A binder that settles on a helical surface of charged side chains, mixed with a few hydrophobic ones, has a chemical debt to pay: each polar group it shields from water needs a new partner, and its loops must supply those partners without crowding the surface. The target here, the small subunit of bacterial exodeoxyribonuclease 7, posed this problem for a nanobody of 126 residues.

Target sequence: MPAKKLTFEKAVSRLEEIAEKLESGELPLEESLKIFKEGIELSRWCSQVLNQTESDIKKLVKLEGKKFKLEALDLEAEDEA

Starting nanobody: QVQLVESGGGLVQAGGSLRLSCAVSGRTSSVLLVGWFRQAPGKEREFVATIGWSSGATLYADSVKGRFTISRDTAKNMVFLQMNSLKIEDTALYYCAVDTNPGGPPGTKDSDYNYWGQGTQVTVSS

Co-folded model of the target and the binder:
């Protein structure tokens, strides 16, 4: 099973492969639905990994807790959008 | 439309291991995520682990990382939670849950799941 150690880069690579296969239009409907489901799951997984990374970066910026205005300003402005 | 039956709970000494099983039946073609949650007496139900049915992608709560492993067998419609290095604080009623909503969130909250089992009790003694 390829799920033994999934990384963000492997998940994105697989998503690109899925998109290419679906765009080709050559898969039977049932197989297309199966890999589409896989894509939905991987996309949601990637979103959680990004959210966790963003949370970790904010925590690091807080821990530096000084007049380190450049980092905090840039990161916080992006989150409010 | 999806039914879930957990099994494998019991009494185990701290440091020991248990393997929980969840049998998934009914409209299994709609299953996206299968997760494990737990509820200790007097506490809210909390996320333990989740696995994507098609992708095999897994997420774990920080409190169980490195000790618990979620896996699935799509041919048998089974999901497993291997629990190693058990601690007294792992004592809880463990639930299997399924998400069938394609537009749903990442699956780390109990509100993200729309089908639930009845739970299997895990008790860890000192």
């Amino acid at each position: 099973m390829p799920a033994k150690k999934l990384t963000f880069e492997k998940a994105v690579s697989r998503l690109e492969e899925i998109a290419e296969k679906l765009e080709s239009g050559e898969l039977p409907l049932e197989e297309s639905l199966k890999i589409f489901k896989e894509g939905i799951e991987l996309s949601r997984w990637c979103s959680q990994v990004l959210n966790q990374t963003e949370s970790d970066i904010k925590k690091l910026v807080k821990l530096e807790g000084k007049k380190f205005k450049l980092e905090a300003l840039d990161l916080e402005a992006e989150d409010e959008a | 439309q999806v039914q879930l039956v957990e099994s494998g709970g019991g009494l185990v000494q701290a440091g020991g291991s248990l393997r929980l099983s969840c049998a998934v039946s009914g409209r299994t073609s709609s299953v996206l995520l299968v997760g494990w949650f737990r509820q200790a007496p007097g506490k809210e139900r909390e996320f333990v682990a989740t696995i994507g049915w098609s992708s095999g992608a897994t997420l774990y709560a920080d409190s169980v990382k490195g000790r618990f492993t979620i896996s699935r067998d799509t041919a048998k419609n089974m999901v497993f939670l291997q629990m190693n290095s058990l601690k007294i604080e792992d004592t809880a009623l463990y639930y299997c849950a399924v998400d069938t909503n394609p537009g749903g969130p990442p699956g780390t909250k109990d509100s993200d799941y729309n089908y639930w089992g009845q739970g299997t009790q895990v008790t860890v003694s000192s």

All structures and outcomes were computed by modelling the complex, and none was measured in an experiment. Each variant was made from the best design so far, called the reference, and its changes were kept only if it became the new reference. Residues are numbered sequentially along each chain, not by an antibody scheme, and belong to the nanobody unless assigned to the target.

The first variant combined Gly56→His + Pro105→Lys, in the binding loops CDR2 and CDR3. The starting design had no reliable placement on the target, so none of its residues had known contacts. Computed binding stayed about the same. His56 only grazed target Met1 and Lys105 target Arg44, probably too lightly to matter.

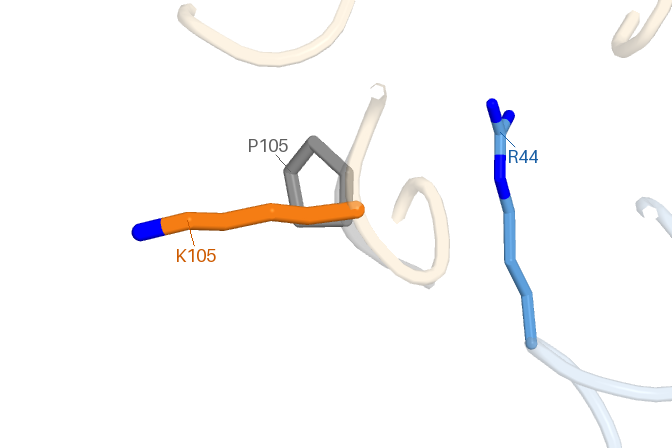
Pro105→Lys is shown near target Arg44, with the old side chain gray, the new one orange and target residues blue, as in all the close-ups. In every panel, a dashed line is a polar contact in that particular model; the discussion ignores those that don't recur across predictions.

Ser29→Leu altered CDR1 of the same unplaced reference, and computed binding held level. Leu29 formed a backbone hydrogen bond with target Lys37, a kind of contact that does not in itself call for leucine.

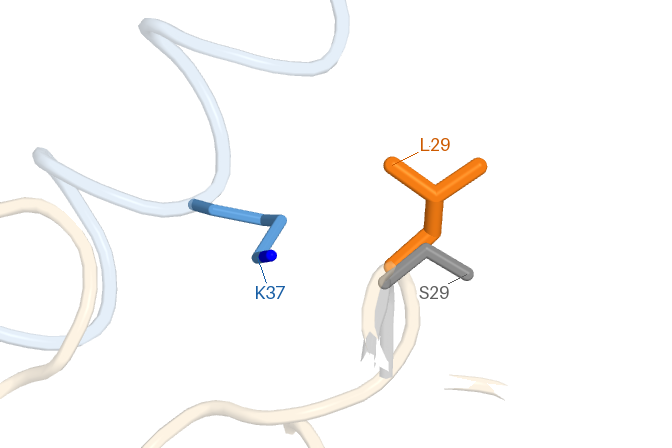
Ser29→Leu is shown with target Lys37.

Thr58→Trp put a large aromatic ring into CDR2, where threonine had no established partner. There was no real change in computed binding, and the model still could not place the nanobody with confidence.

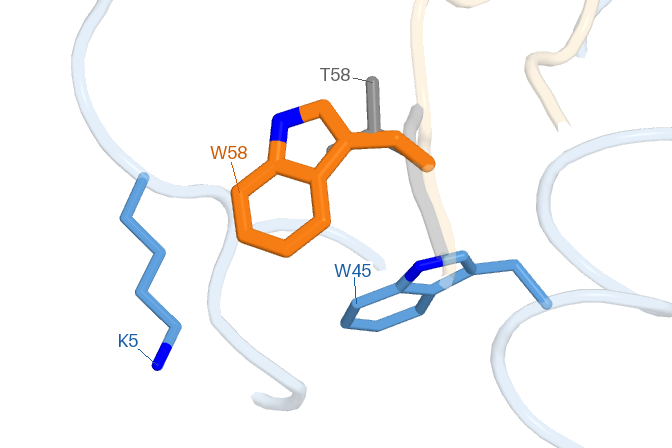
Thr58→Trp is shown with target Lys5 and Trp45.

Thr58→Arg offered a long, positive side chain at the same position. Computed binding again hardly moved. Arg58 made a backbone hydrogen bond with target Trp45, but its charge found no evident use.

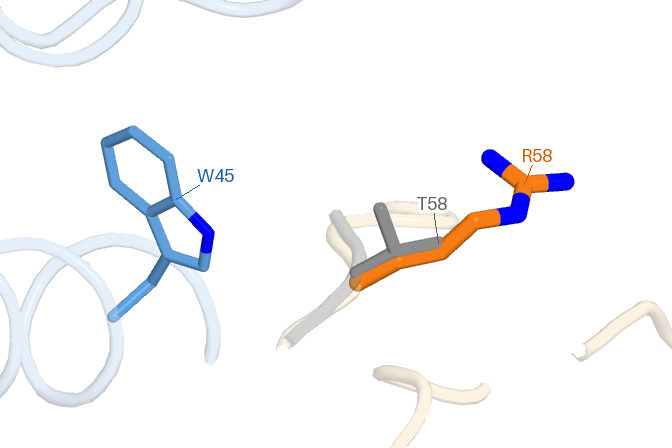
Thr58→Arg is shown with target Trp45.

Ser55→Asp replaced a CDR2 hydroxyl, also without known contacts, with a carboxylate. Computed binding went down. The placement remained uncertain, so no contact could explain the loss.

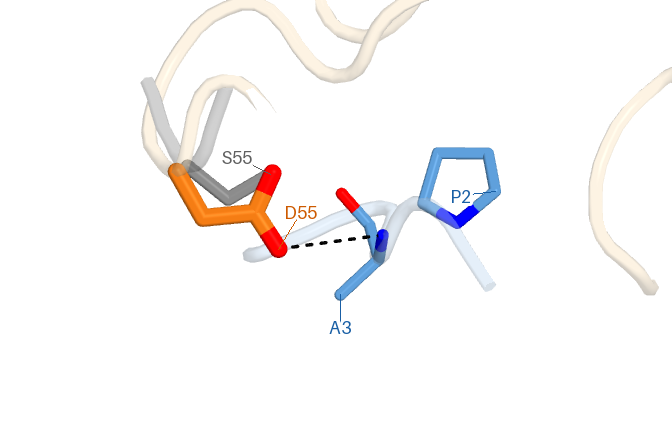
Ser55→Asp is shown with target Pro2 and Ala3, the old binder laid onto the new pose.

Ser55→Gly removed that side chain altogether. This too lowered computed binding and left the position of the nanobody unresolved. Since both adding charge and removing bulk had cost something, the serine hydroxyl itself may have been useful.

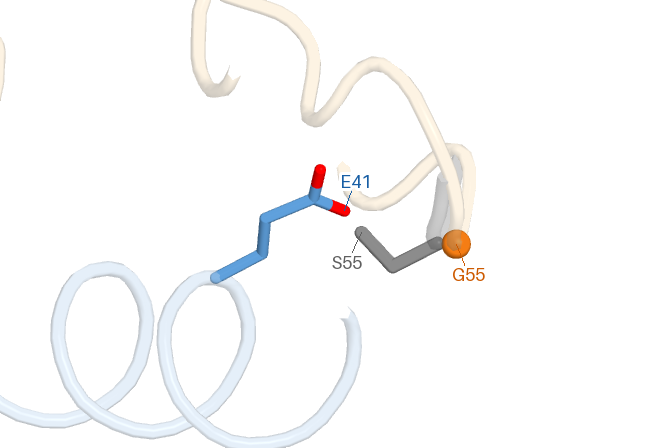
Ser55→Gly is shown with target Glu41, the old binder laid onto the new pose.

Leu32→Tyr + Thr58→Ala changed CDR1 and CDR2 together, at positions still lacking defined partners. Computed binding went up, and this variant became the reference. Tyr32 lay against target Lys37 and Ile40, while Ala58 made a backbone hydrogen bond with target Trp45. An aromatic ring can cover both an isoleucine and the hydrocarbon stem of a lysine, which may have helped seat the nanobody, although neither change was tested alone.

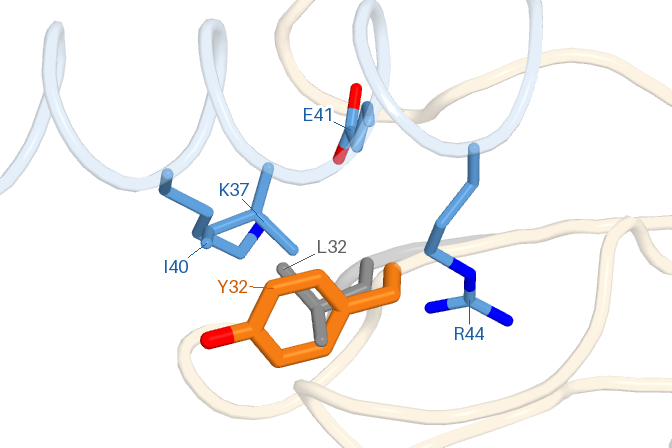
Leu32→Tyr is shown with target Lys37, Ile40, Glu41 and Arg44.

Next came Ser29→Leu + Asp99→Glu. Ser29 had only brushed target Lys37, and Asp99, in CDR3, had formed a salt bridge with target Arg44. Computed binding rose, and both changes passed into the new reference. Leu29 gained a backbone hydrogen bond with target Lys37, and Glu99 kept the salt bridge. Elsewhere, Leu33 and Asn101 lost their contacts with target Arg44, and Ser54 its hydrogen bond to target Lys37. Glutamate's longer reach may have suited the arginine, but the credit could not be divided, because leucine alone had been tried only in a different background.

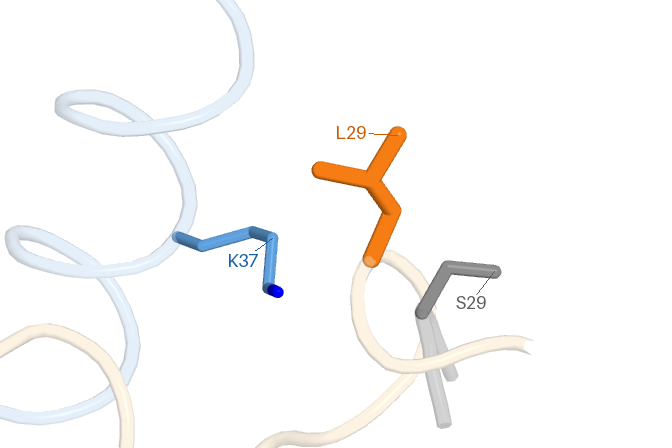
Ser29→Leu is shown beside target Lys37.

Gly52→Lys + Ser55→Ile enlarged two CDR2 residues. Gly52 had lain just within reach of target Glu41. Ser55 had hydrogen-bonded to that glutamate through both backbone and side chain, and had packed against target Glu38, Glu41 and Leu42. Computed binding fell steeply, and the model no longer found a reliable placement. Isoleucine cannot replace a hydroxyl's hydrogen bond, and lysine may have lacked room despite its complementary charge; either could have been responsible.

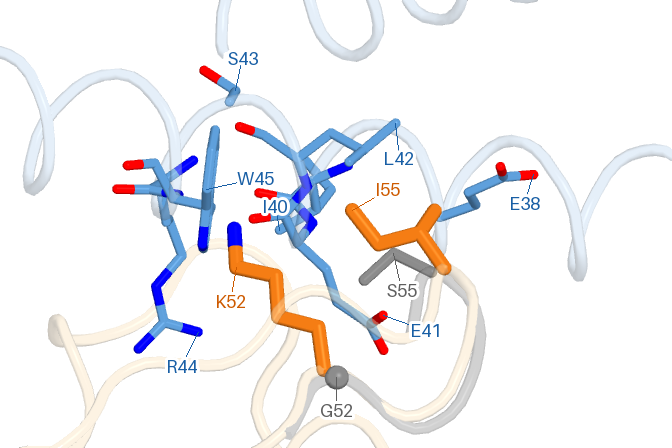
Gly52→Lys + Ser55→Ile is shown laid onto the earlier design's pose, with target Glu38, Glu41, Leu42, Arg44 and their neighbors.

Pro105→Gly exchanged the most constrained residue for the most flexible, where proline had made a backbone hydrogen bond with target Arg44. Computed binding went up by a large margin, making this the reference. Gly105 retained the bond, and Leu33 once more packed against target Arg44. Glycine allows backbone angles that other residues disfavor, so CDR3 probably settled more easily around the arginine.

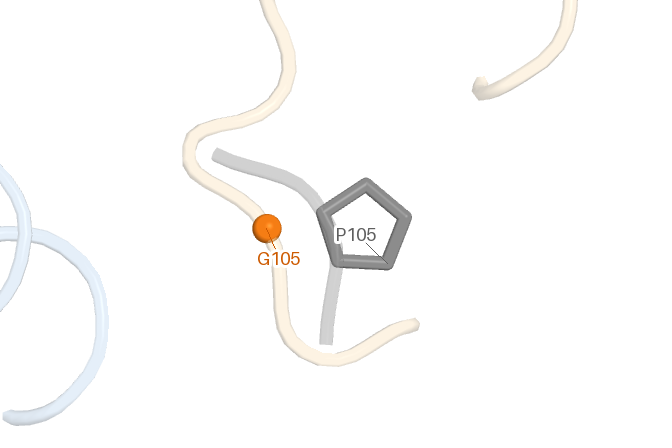
Pro105→Gly is shown, with no target residue close enough to be drawn.

In Leu59→His + Gly107→Gln, the CDR2 leucine had rested on target Trp45 and Gln48, and the CDR3 glycine had skimmed target Arg44. The result was a large drop in computed binding. His59 touched and hydrogen-bonded to target Gln48, Gln107 bonded to the backbone of target Arg44, and Pro102 reached target Ile40. However, position 59 no longer covered the tryptophan, Leu33 left target Arg44, and Pro106 left target Gln48. The new polar contacts apparently did not repay the lost packing.

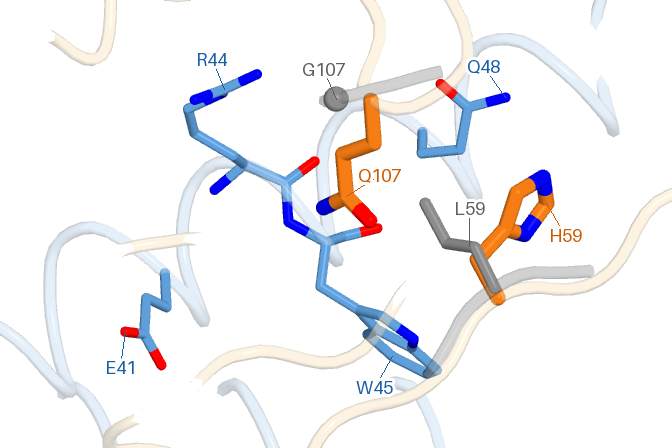
Leu59→His + Gly107→Gln is shown with target Glu41, Arg44, Trp45 and Gln48.

Leu33→Glu placed an acid where the CDR1 leucine had packed against target Arg44. Computed binding went down sharply. Glu33 formed no salt bridge and made only glancing contact with target Glu41 and Arg44. The arginine's backbone partners shifted from Gly103 to Asn101 and Pro102, and Ser54 regained a hydrogen bond to target Lys37. The position seemed to need a nonpolar surface for the arginine, and the nearby target glutamate may have repelled the new charge.

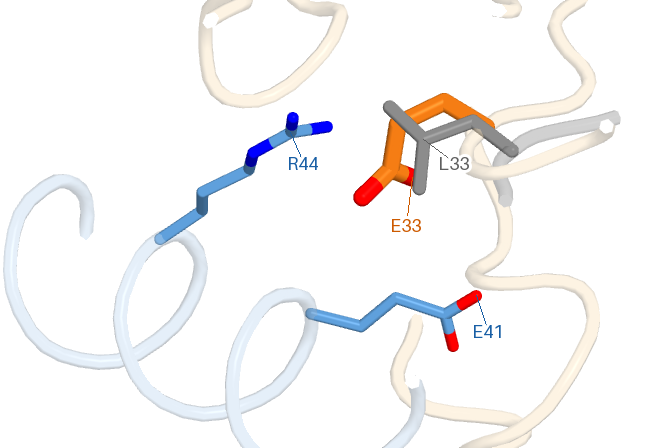
Leu33→Glu is shown with target Glu41 and Arg44.

Gly52→Arg + Glu99→Phe changed the glycine at the edge of target Glu41 and the acid paired with target Arg44. A steep fall in computed binding followed, with no dependable placement. Phenylalanine could not keep the salt bridge and arginine may have crowded CDR2, but their effects could not be separated.

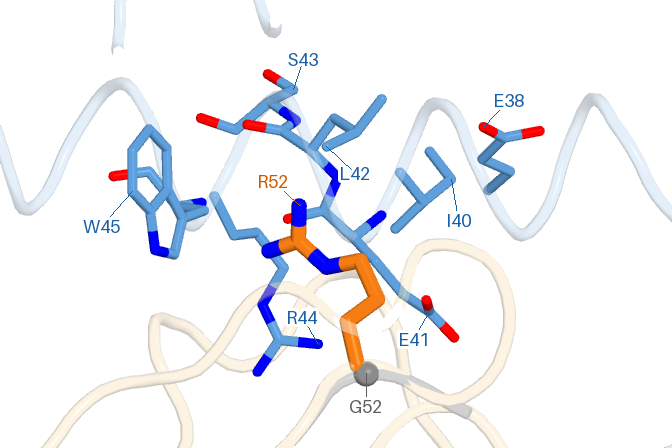
Gly52→Arg is shown laid onto the earlier design's pose, with target Glu38, Glu41, Arg44, Trp45 and their neighbors.

Leu29→Met + Ser54→Lys involved two backbone hydrogen bonds, from Leu29 to target Lys37 and from Ser54 to target Glu41. The serine had also nestled against target Lys37 and Glu38. Computed binding dropped heavily, and the placement became uncertain. A long, positive side chain may have fitted poorly beside the target lysine, though methionine could have contributed.

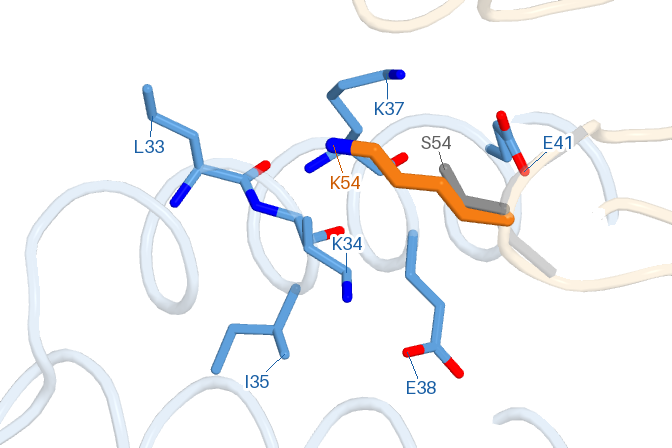
Ser54→Lys is shown laid onto the earlier design's pose, with target Lys34, Lys37, Glu38, Glu41 and their neighbors.

Leu29→Met + Ala57→Asn paired the same methionine with a change at a CDR2 alanine that had lain against target Trp45. Computed binding went down. Met29 kept the backbone bond to target Lys37 and Asn57 touched target Leu42 and Trp45, but Ser54 no longer packed on the lysine. An amide may have been a poor match for those hydrophobic neighbors. The placement survived with methionine present, which hinted, without proof, that Lys54 had caused the previous variant's larger loss.

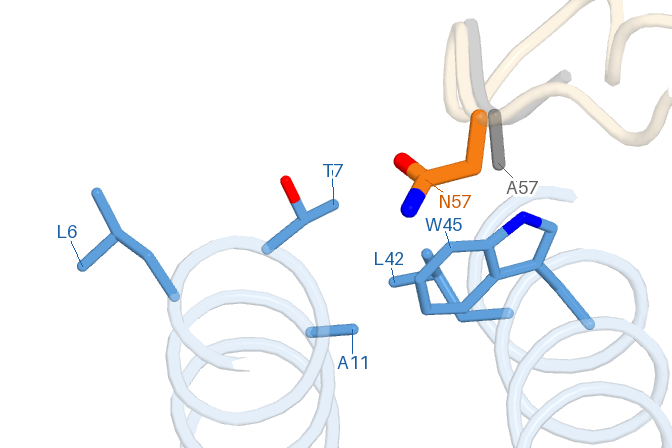
Ala57→Asn is shown with target Leu6, Thr7, Ala11, Leu42 and Trp45.

Pro106→Glu + Gly107→Pro moved a proline one step along CDR3. Pro106 had packed against target Gln48, while Gly107 had scarcely met target Arg44. Computed binding declined. Pro107 took over the glutamine contact, Pro102 reached target Ile40, and Asp112 formed a salt bridge with target Arg44. Glu106 only brushed that arginine, which lost Leu33's packing and Gly103's backbone bond. The rearranged loop probably fitted it less well, despite the added charge pair.

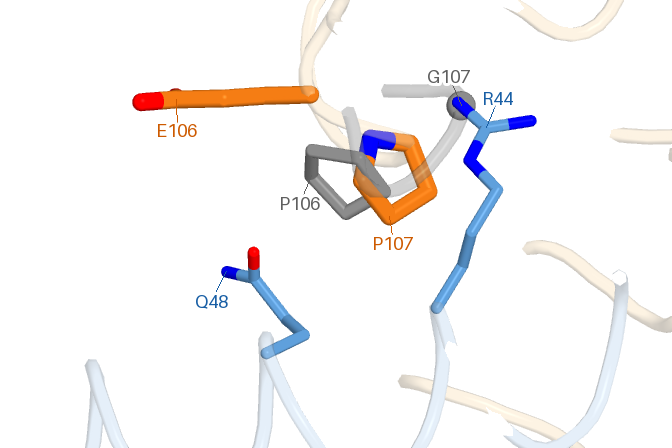
Pro106→Glu + Gly107→Pro is shown with target Arg44 and Gln48.

Gly104→Leu added bulk to a CDR3 residue in marginal contact with target Arg44. Computed binding was essentially unchanged. Leucine touched the arginine just as lightly, suggesting that this position had room for a side chain but little for it to do.

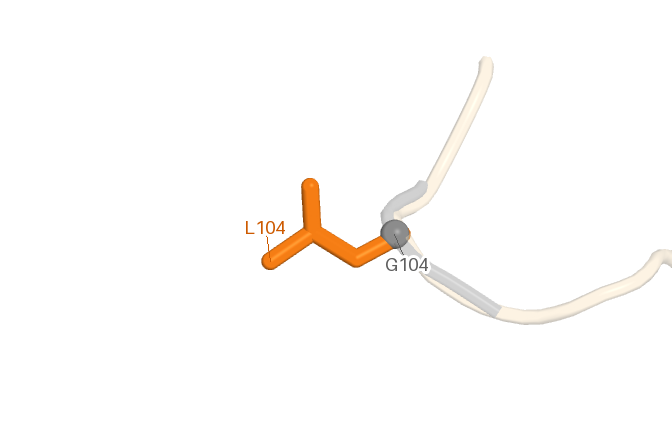
Gly104→Leu is shown, with no target residue near enough to be drawn.

Gly103→Glu changed the adjacent glycine, which had made a backbone hydrogen bond with target Arg44. Down went computed binding. Glu103 had no lasting contact with the target, and backbone bonds to the arginine came from Asn101 and Gly104 instead. Glycine may have permitted a loop shape that glutamate could not readily adopt.

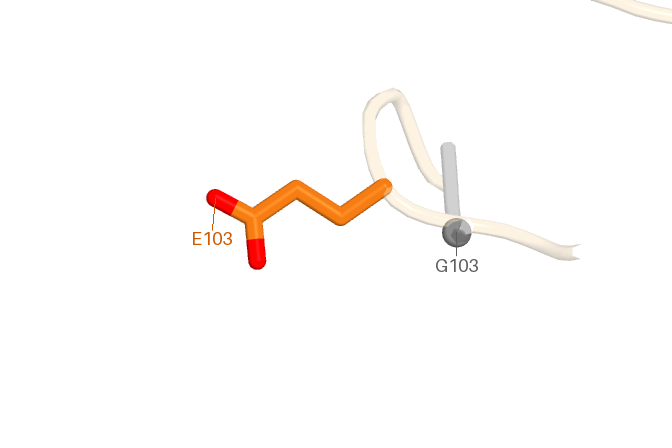
Gly103→Glu is shown, with no target residue within drawing range.

Gly52→Asp introduced a short acid where glycine had just reached target Glu41. Computed binding went far down, and no reliable placement remained. Here the loss belonged to position 52 alone. Charge repulsion was plausible, but the variants carrying lysine or arginine there had also fared very poorly, albeit with second changes, so lack of space was the simplest shared explanation.

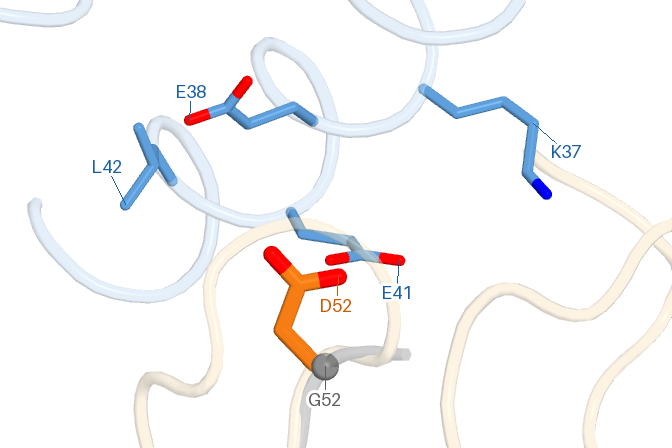
Gly52→Asp is shown laid onto the earlier design's pose, with target Lys37, Glu38, Glu41 and Leu42.

The best design overall carried Ser29→Leu + Leu32→Tyr + Thr58→Ala + Asp99→Glu + Pro105→Gly. Its computed binding was far above that of the start, though its interface was predicted with only moderate confidence.

Final nanobody: QVQLVESGGGLVQAGGSLRLSCAVSGRTLSVYLVGWFRQAPGKEREFVATIGWSSGAALYADSVKGRFTISRDTAKNMVFLQMNSLKIEDTALYYCAVETNPGGGPGTKDSDYNYWGQGTQVTVSS

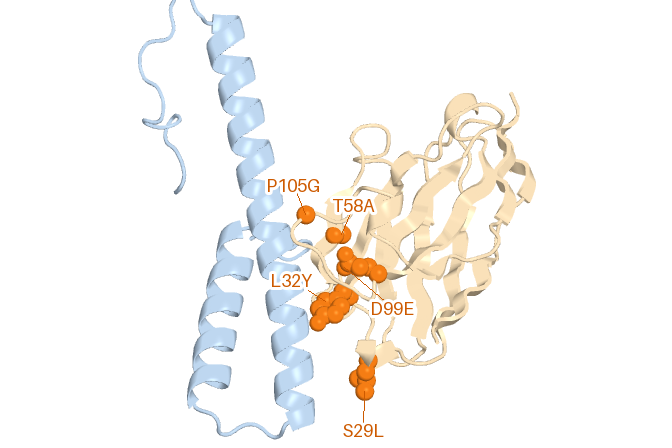
The whole final complex is shown with the target pale blue, the binder pale orange and the side chains that differ from the start as orange spheres.

The predictions favored a binder fitted closely to target Lys37, Glu41, Arg44, Trp45 and Gln48. In CDR1, this meant backbone hydrogen bonds from Leu29 and Val31 to target Lys37, with aromatic Tyr32 over target Lys37 and Ile40. Around target Glu41, it meant a compact CDR2, with glycine at 52, backbone bonds from Trp53, Ser54 and Ser55, and a hydroxyl at 55. Target Trp45 was best served by nonpolar Ala57 and Leu59 and the backbone of Ala58, and target Gln48 by Leu59 and Pro106. Target Arg44 called for nonpolar packing from Leu33, an acid at 99, and glycines at 103 and 105 to present the loop backbone.

The predictions disfavored large or charged side chains at 52, 54 and 55, polar replacements for the packing residues, and CDR3 changes that pulled Leu33 or Gly103 away from target Arg44, although several of these changes were tested only in pairs. A new hydrogen bond or an opposite charge was not enough to raise computed binding when it disturbed the fit already in place.